# Nanobody changes at the surface of a BrnT family toxin

A tryptophan in a helix marks the site examined on this BrnT family toxin from Desulfovibrionaceae. Two aspartates follow it in sequence, and nearby strands present hydrophobic side chains. Nothing here rests on binding measurements; every structure and effect is a prediction.

Target sequence: MRFEFDTNKSHANRTKHGIDFIEIQALWDDPDLLVIPAKTEDEPRFLAIGRIAGKHWSVVITFRGQAVRIISARRSRKNEVLLYEG

Starting nanobody sequence: QVQLVESGGGVVQPGRSLRLSCAASGSTDLVFTMGWYRQAPGKQRELVASILTSTDGTNYADSVKGRFTISRDNSKNTMYLQMNSLKPEDTAVYYCYARGYTFLSPAIVLIVKYWGQGTQVTVSS

Backbone model:
């Protein structure tokens, strides 16, 4: 599996949220990674919720053929942490 | 579907080395993690090492750090575990595993774990 993303959006995400789209890929090493449907207008989108070094992150993704496209990444909200933890 | 086949297990003396292999086949394009678990008799299955298919980023259990090395050959869909300085406590069945996506519909995705059959590693004099 490979990731794809807009480089300018990745840089902007680091400035705004403290993580870029290369760094966020470590979320996929989380054995408890949760993926749920997300709000969408045309193509299906999903919210990936997981942990990196004890911190919870939420990532908006879509699937483009065999690639996962990263749309945005931020710290998880309280309700997203509750879904992740059960 | 993903199929995993382990090889390379056996009986060795303490301090020796073994190299485990795991060949992956099927719908491997959506696999995002591969790794090794082990299970000794009467114990819980434990993570030994894992590798991300996107970055080749690795993770190791504390008990094997500095002795074991996980690697991948992308061209052959094969993962390896080099096990050096083996100890009797490394005796276990070693399982290859993978995690990947599968789709129930265009709007519903699941994370699925795949397991190999296991290969026995025995470290004894």
């Amino acid at each position: 599996m490979r990731f794809e993303f807009d480089t300018n959006k990745s840089h902007a995400n680091r400035t705004k949220h403290g993580i870029d789209f290369i760094e966020i890929q470590a979320l996929w090493d989380d054995p408890d990674l949760l993926v749920i449907p997300a709000k969408t207008e045309d193509e299906p989108r999903f919210l990936a919720i997981g942990r990196i070094a004890g911190k919870h992150w939420s990532v908006v993704i879509t699937f483009r053929g065999q690639a996962v496209r990263i749309i945005s990444a931020r710290r998880s909200r309280k309700n997203e942490v509750l879904l992740y933890e059960g | 579907q993903v199929q995993l086949v382990e090889s390379g297990g056996g009986v060795v003396q303490p301090g020796r080395s073994l190299r485990l292999s795991c060949a992956a086949s099927g719908s491997t394009d959506l696999v995002f993690t591969m790794g090794w678990y082990r299970q000794a008799p009467g114990k819980q299955r434990e993570l030994v090492a894992s590798i991300l298919t996107s970055t080749d980023g690795t993770n190791y259990a504390d008990s094997v750090k500095g002795r074991f090395t996980i690697s991948r050959d992308n061209s052959k869909n094969t993962m390896y575990l080099q096990m050096n300085s083996l100890k009797p406590e490394d005796t276990a069945v070693y399982y290859c595993y993978a995690r990947g996506y599968t789709f129930l519909s265009p709007a519903i995705v699941l994370i699925v774990k795949y397991w190999g059959q296991g290969t026995q590693v025995t470290v004894s004099s």

Numbering is sequential along each chain and follows no antibody scheme. Each round is compared with the reference, the best design so far, which is initially the starting nanobody.

## 1. Threonine in place of Leu52

Threonine in place of Leu52, in CDR2, leaves the modelled interaction about the same and is not retained. Leucine rests against target Trp28 and Asp29; threonine keeps the first contact and hydrogen-bonds to the aspartate. Binder Thr33 loses its bond to the target backbone, which may offset the gain.

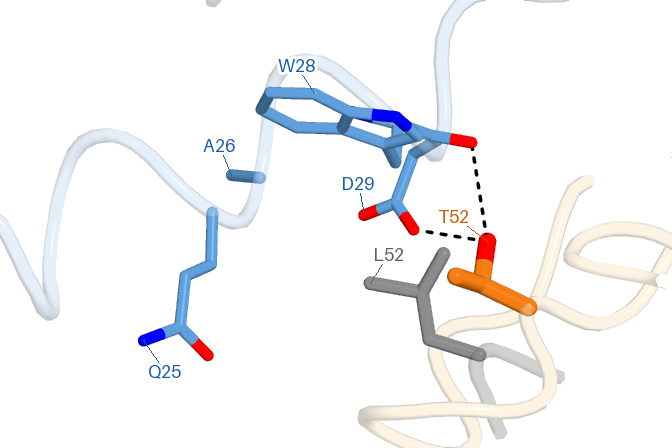
Binder Leu52 (gray) and its threonine replacement (orange) appear with target Trp28 and Asp29 (blue). In every panel, a dashed line is a polar contact in that particular model; only those that persist from model to model count as bonds in the text.

## 2. Tyrosine in place of Val109

The calculation disfavors tyrosine in place of Val109, in CDR3. Valine lies against target Phe46 and Phe63, whereas the variant cannot be placed reliably. The space beside these rings may be too small for tyrosine.

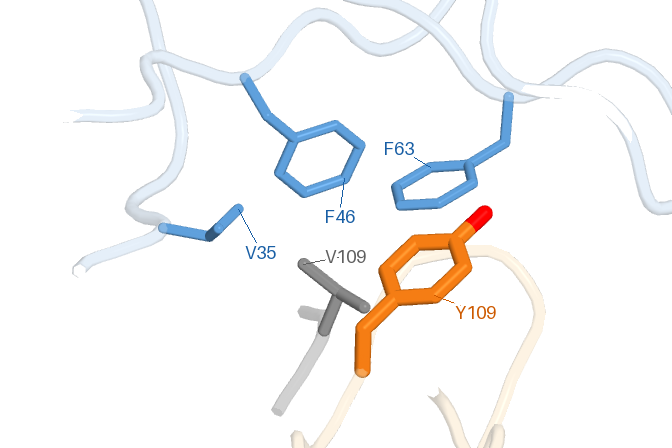
Tyrosine replaces binder Val109 near target Phe46 and Phe63.

## 3. Glutamine in place of Tyr101

With glutamine in place of Tyr101, in CDR3, the modelled interaction gets much weaker. Tyrosine contacts target Met1 and Phe63 and hydrogen-bonds to Trp28. The variant's position is uncertain, but a flexible amide is probably a poor substitute for a broad ring among these nonpolar groups.

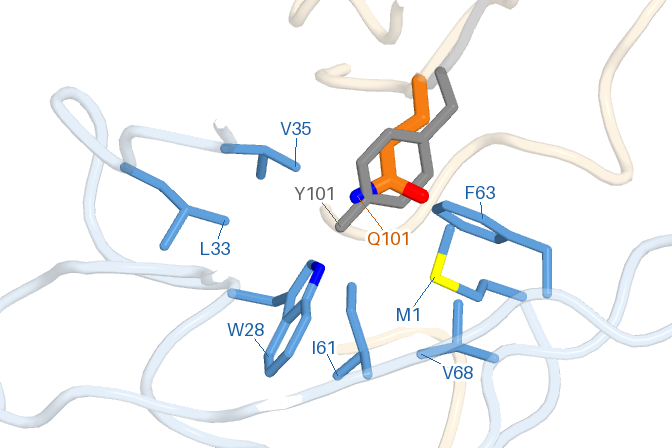
Glutamine replaces binder Tyr101 near target Met1, Trp28 and Phe63.

## 4. Proline in place of Phe103, leucine in place of Ile108

Together, proline in place of Phe103 and leucine in place of Ile108 are computed to be strongly unfavorable. In the reference CDR3, Phe103 meets target Phe63 and Ile108 grazes target Phe46. No dependable arrangement emerges for the variant, and this round cannot separate the two changes.

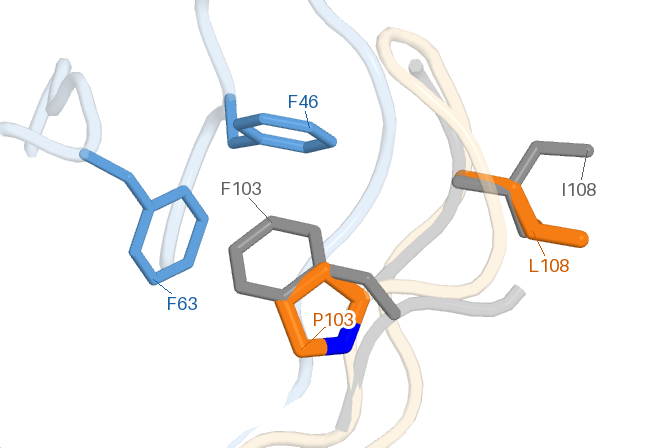
Proline and leucine replace binder Phe103 and Ile108 near target Phe46 and Phe63.

## 5. Methionine in place of Ala107

The predicted effect of methionine in place of Ala107 is neutral, so alanine stays. This CDR3 residue only brushes target Pro37, Pro44 and Phe46. The longer methionine settles against Pro44, but added contact here brings no evident benefit.

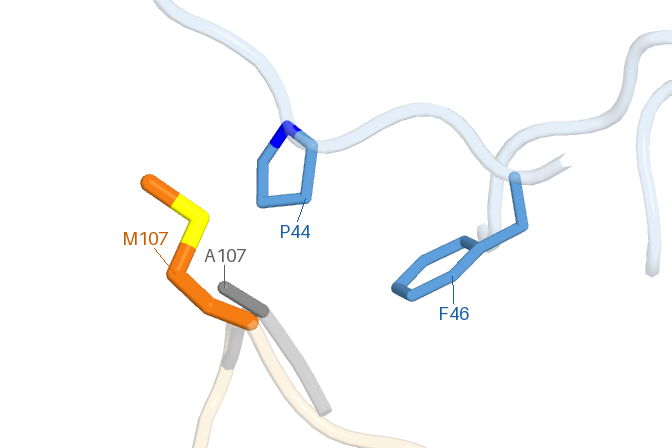
Methionine replaces binder Ala107 near target Pro44 and Phe46.

## 6. Histidine in place of Leu52

Histidine in place of Leu52 has a negative predicted effect. It keeps contact with target Trp28 and reaches Phe3, but leaves target Asp29. Both leucine and threonine engage that aspartate, so losing it may explain the decline.

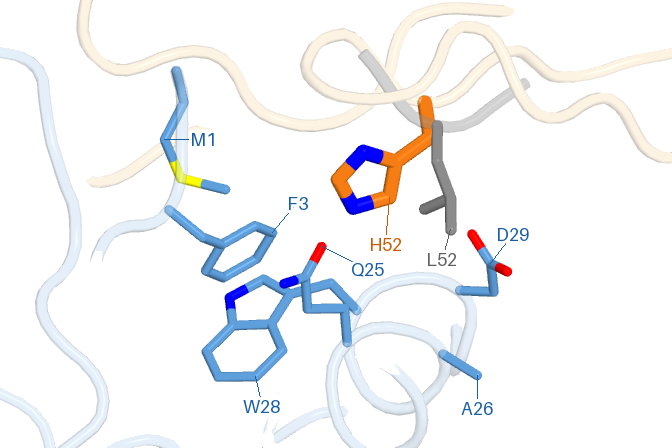
Histidine replaces binder Leu52 near target Phe3, Trp28 and Asp29.

## 7. Tyrosine in place of Phe103

Tyrosine in place of Phe103 is strongly disfavored by the calculation. The original ring lies against target Phe63, and the variant has no trustworthy placement. Tyrosine adds only a hydroxyl, which may lack room or a hydrogen-bonding partner here.

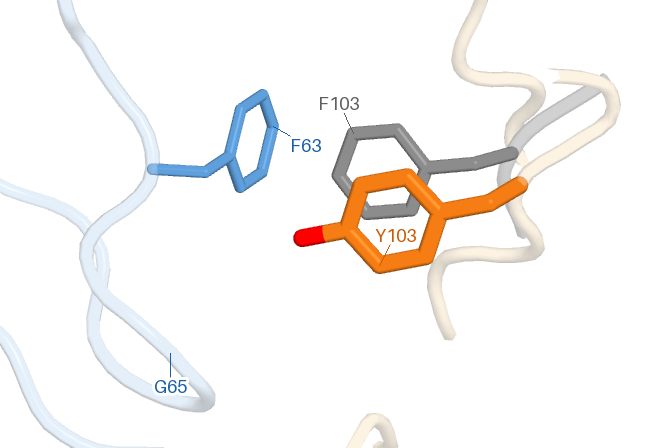
Tyrosine replaces binder Phe103 near target Phe63 and Gly65.

## 8. Arginine in place of Val109

The modelled interaction gets far weaker with arginine in place of Val109. Valine's contacts with target Phe46 and Phe63 give way to an unresolved arrangement. As with tyrosine, size is a likely problem, and burying a charge could add to the cost.

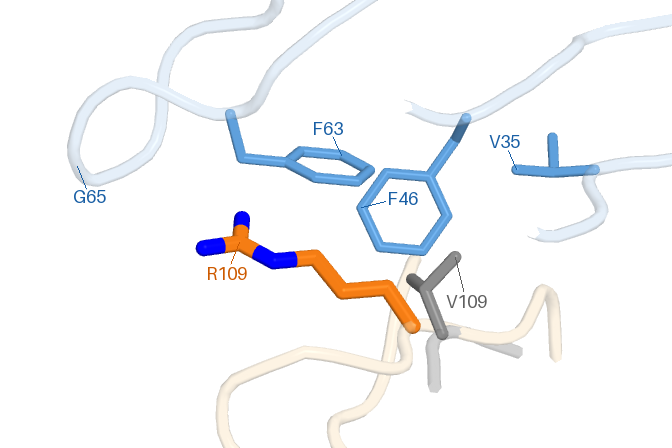
Arginine replaces binder Val109 near target Phe46 and Phe63.

## 9. Glycine in place of Phe103, proline in place of Val109

The calculation favors glycine in place of Phe103 combined with proline in place of Val109, and this design becomes the reference. Glycine gives up the ring's contact with target Phe63, while compact, nonpolar proline keeps valine's contacts with target Phe46 and Phe63.

Elsewhere, binder Leu52 reaches target Ala26, and binder Ser54 and Thr55 engage target Gln25. Binder Asp29, Phe32 and Ile111 lose their packing against target Gln66, Leu33 and Val35, respectively. A reshaped CDR3 may shift how the nanobody sits, but neither change can be credited alone.

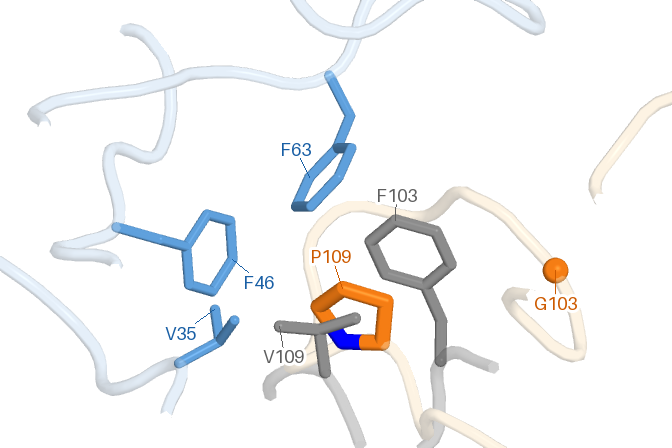
Glycine and proline replace binder Phe103 and Val109 near target Val35, Phe46 and Phe63.

## 10. Serine in place of Thr33

In CDR1, serine in place of Thr33 is computed to be unfavorable. Threonine hydrogen-bonds to the backbone of target Trp28, whereas serine bonds to target Asp29. Threonine's methyl group may help hold the hydroxyl toward the backbone.

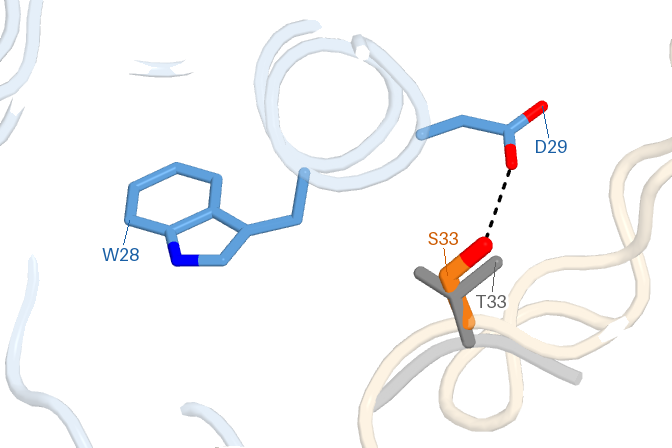
Serine replaces binder Thr33 near target Trp28 and Asp29.

## 11. Phenylalanine in place of Tyr101

With phenylalanine in place of Tyr101, the modelled interaction gets stronger, and the change is carried forward. The ring keeps target Met1 and gains Val35, while losing the Phe63 contact and the hydrogen bond to Trp28. Binder Pro109 also reaches target Val35. Nonpolar contact appears to matter more here than the hydroxyl's bond.

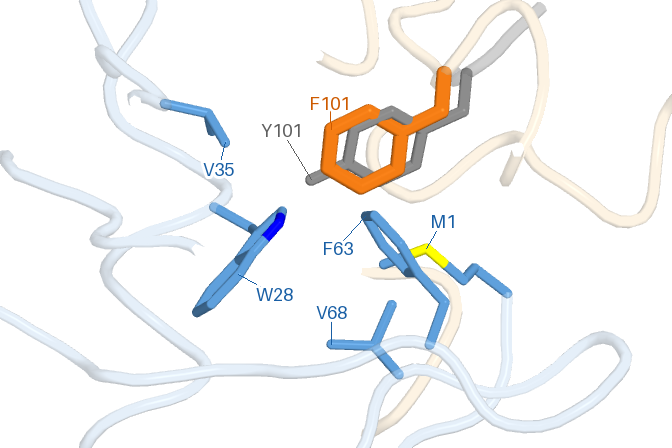
Phenylalanine replaces binder Tyr101 near target Met1, Trp28 and Val35.

## 12. Leucine in place of Ile108

On its own, leucine in place of Ile108 makes little predicted difference and is not adopted. Isoleucine now contacts target Pro37, and leucine adds Ile36 and Phe46 without benefit. This tolerance points to binder Pro103 as the likelier problem in round 4, although the reference has since changed.

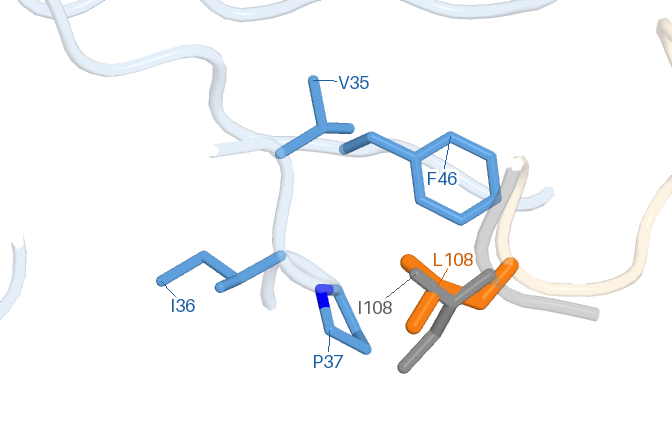
Leucine replaces binder Ile108 near target Ile36, Pro37 and Phe46.

## 13. Aspartate in place of Phe101

Aspartate in place of Phe101 has a large negative predicted effect. Phenylalanine sits against target Met1 and Val35, while the variant yields no reliable geometry. A short, charged side chain would probably shed water here with little compensation.

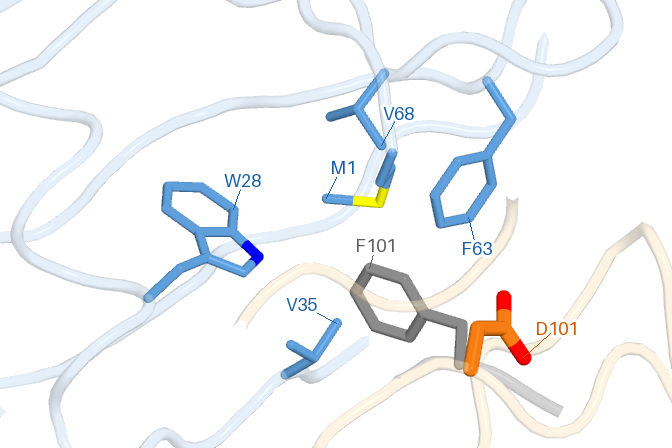
Aspartate in place of binder Phe101 is overlaid on the earlier design's pose, near target Met1 and Val35.

## 14. Lysine in place of Arg99

The calculation strongly disfavors lysine in place of Arg99, in CDR3. Both residues hydrogen-bond to the backbone of target Trp28 and Asp30, but lysine loses the contact with Pro31. A new bond from binder Asn59 to target Asp29 does not compensate. Arginine's flat guanidinium group may supply a fit that charge alone cannot.

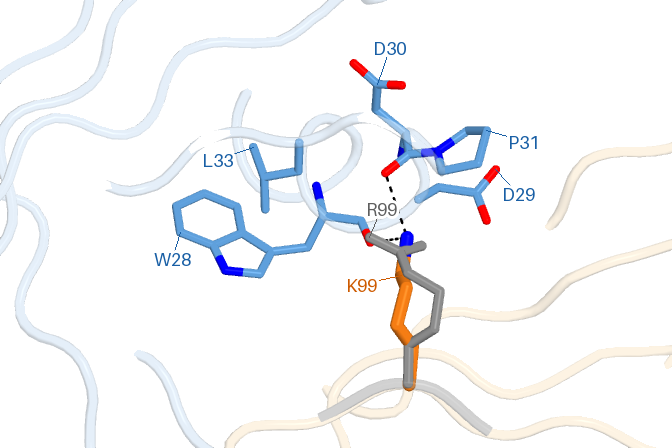
Lysine replaces binder Arg99 near target Trp28, Asp30 and Pro31.

## 15. Valine in place of Lys113

Valine in place of Lys113, in CDR3, is computed to be favorable and enters the reference. Lysine only skims target Pro31, and valine has no persistent target contact. The contacts do not explain this gain.

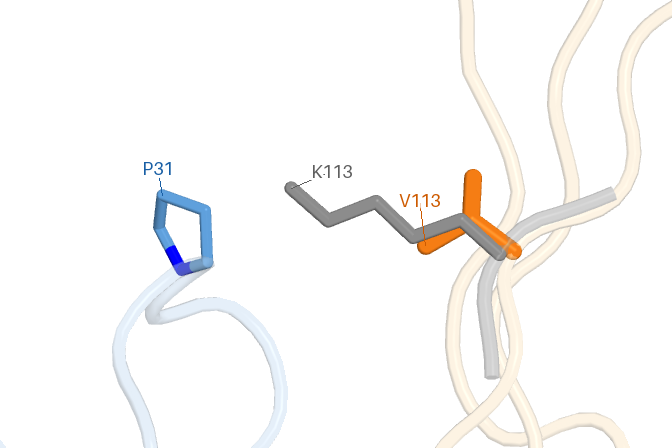
Valine replaces binder Lys113, shown with target Pro31.

## 16. Serine in place of Phe101

Serine in place of Phe101 makes the modelled interaction much weaker. The variant cannot be positioned with confidence, but serine seems too small and polar to cover target Met1 and Val35 as the ring does. This agrees with the glutamine and aspartate results.

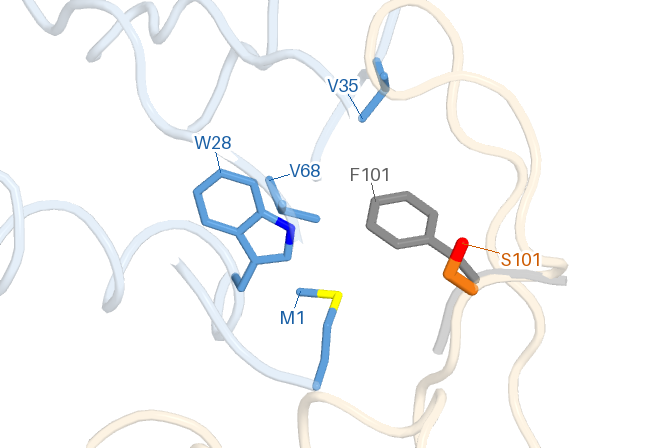
Serine in place of binder Phe101 is overlaid on the earlier design's pose, near target Met1 and Val35.

## 17. Phenylalanine in place of Gly103

The predicted effect of phenylalanine in place of Gly103 is positive, and the change is kept. Glycine has no lasting contact, whereas the restored ring meets target Phe63. Binder Asp29 regains packing and a hydrogen bond with target Gln66, and binder Leu30 reaches target Met1. Binder Leu52 leaves target Ala26, and binder Leu104 leaves target Phe63 and Gln66.

The result suggests that the gain in round 9 does not depend on glycine, although proline is never tested alone in the starting design.

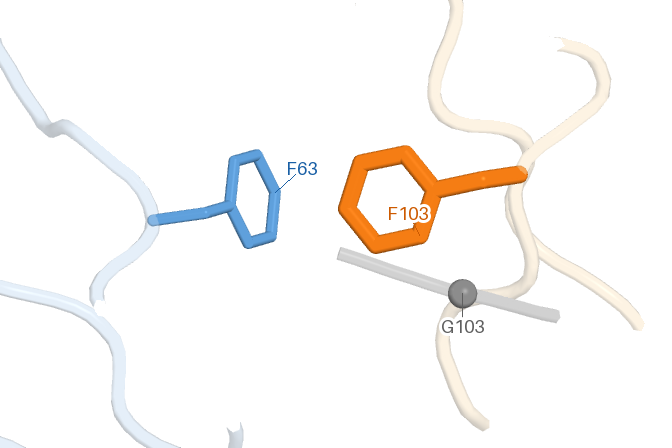
Phenylalanine replaces binder Gly103 beside target Phe63.

## What the target wants from a binder

The best design overall comes from round 17, and its modelled interaction is far stronger than that of the start. It carries phenylalanine in place of Tyr101, proline in place of Val109 and valine in place of Lys113.

Final nanobody sequence: QVQLVESGGGVVQPGRSLRLSCAASGSTDLVFTMGWYRQAPGKQRELVASILTSTDGTNYADSVKGRFTISRDNSKNTMYLQMNSLKPEDTAVYYCYARGFTFLSPAIPLIVVYWGQGTQVTVSS

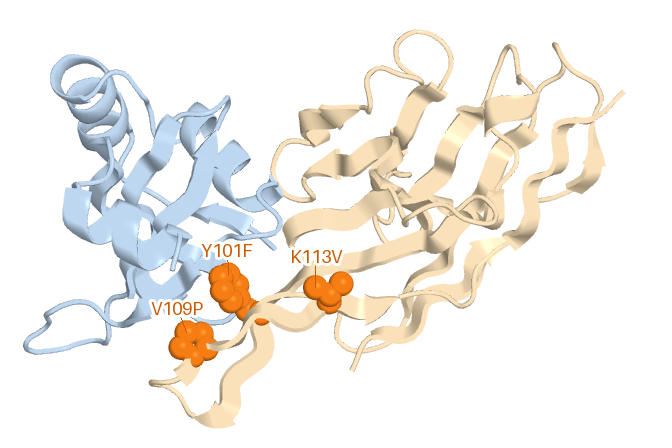
The final complex shows the target in pale blue and the binder in pale orange, with side chains that differ from the start as orange spheres.

The predictions favor a nonpolar CDR3 face. In the confidently modelled final interface, binder Phe101 covers target Met1, Val35 and Phe63, and binder Phe103 also meets Phe63. The binder's compact Pro109 fits against target Phe46 and Phe63, and its Ile111 against target Leu33. Valine is favored over lysine at binder position 113, for reasons that remain unclear.

They also favor specific partners for the target backbone: binder Thr33 bonds to Trp28, and binder Arg99 bonds to Trp28 and Asp30 while resting on Pro31. Around these, binder Ser50 and Asn59 hydrogen-bond to target Asp29, and the CDR1 backbone pairs with target Met1, though no round tests those bonds directly.

On the binder, the predictions argue against polar, nonaromatic residues at 101, tyrosine and probably proline at 103, bulky polar or charged residues at 109, and histidine at 52. Even the conservative serine at 33 and lysine at 99 are disfavored, while extra contact at 107 or 108 brings no computed advantage.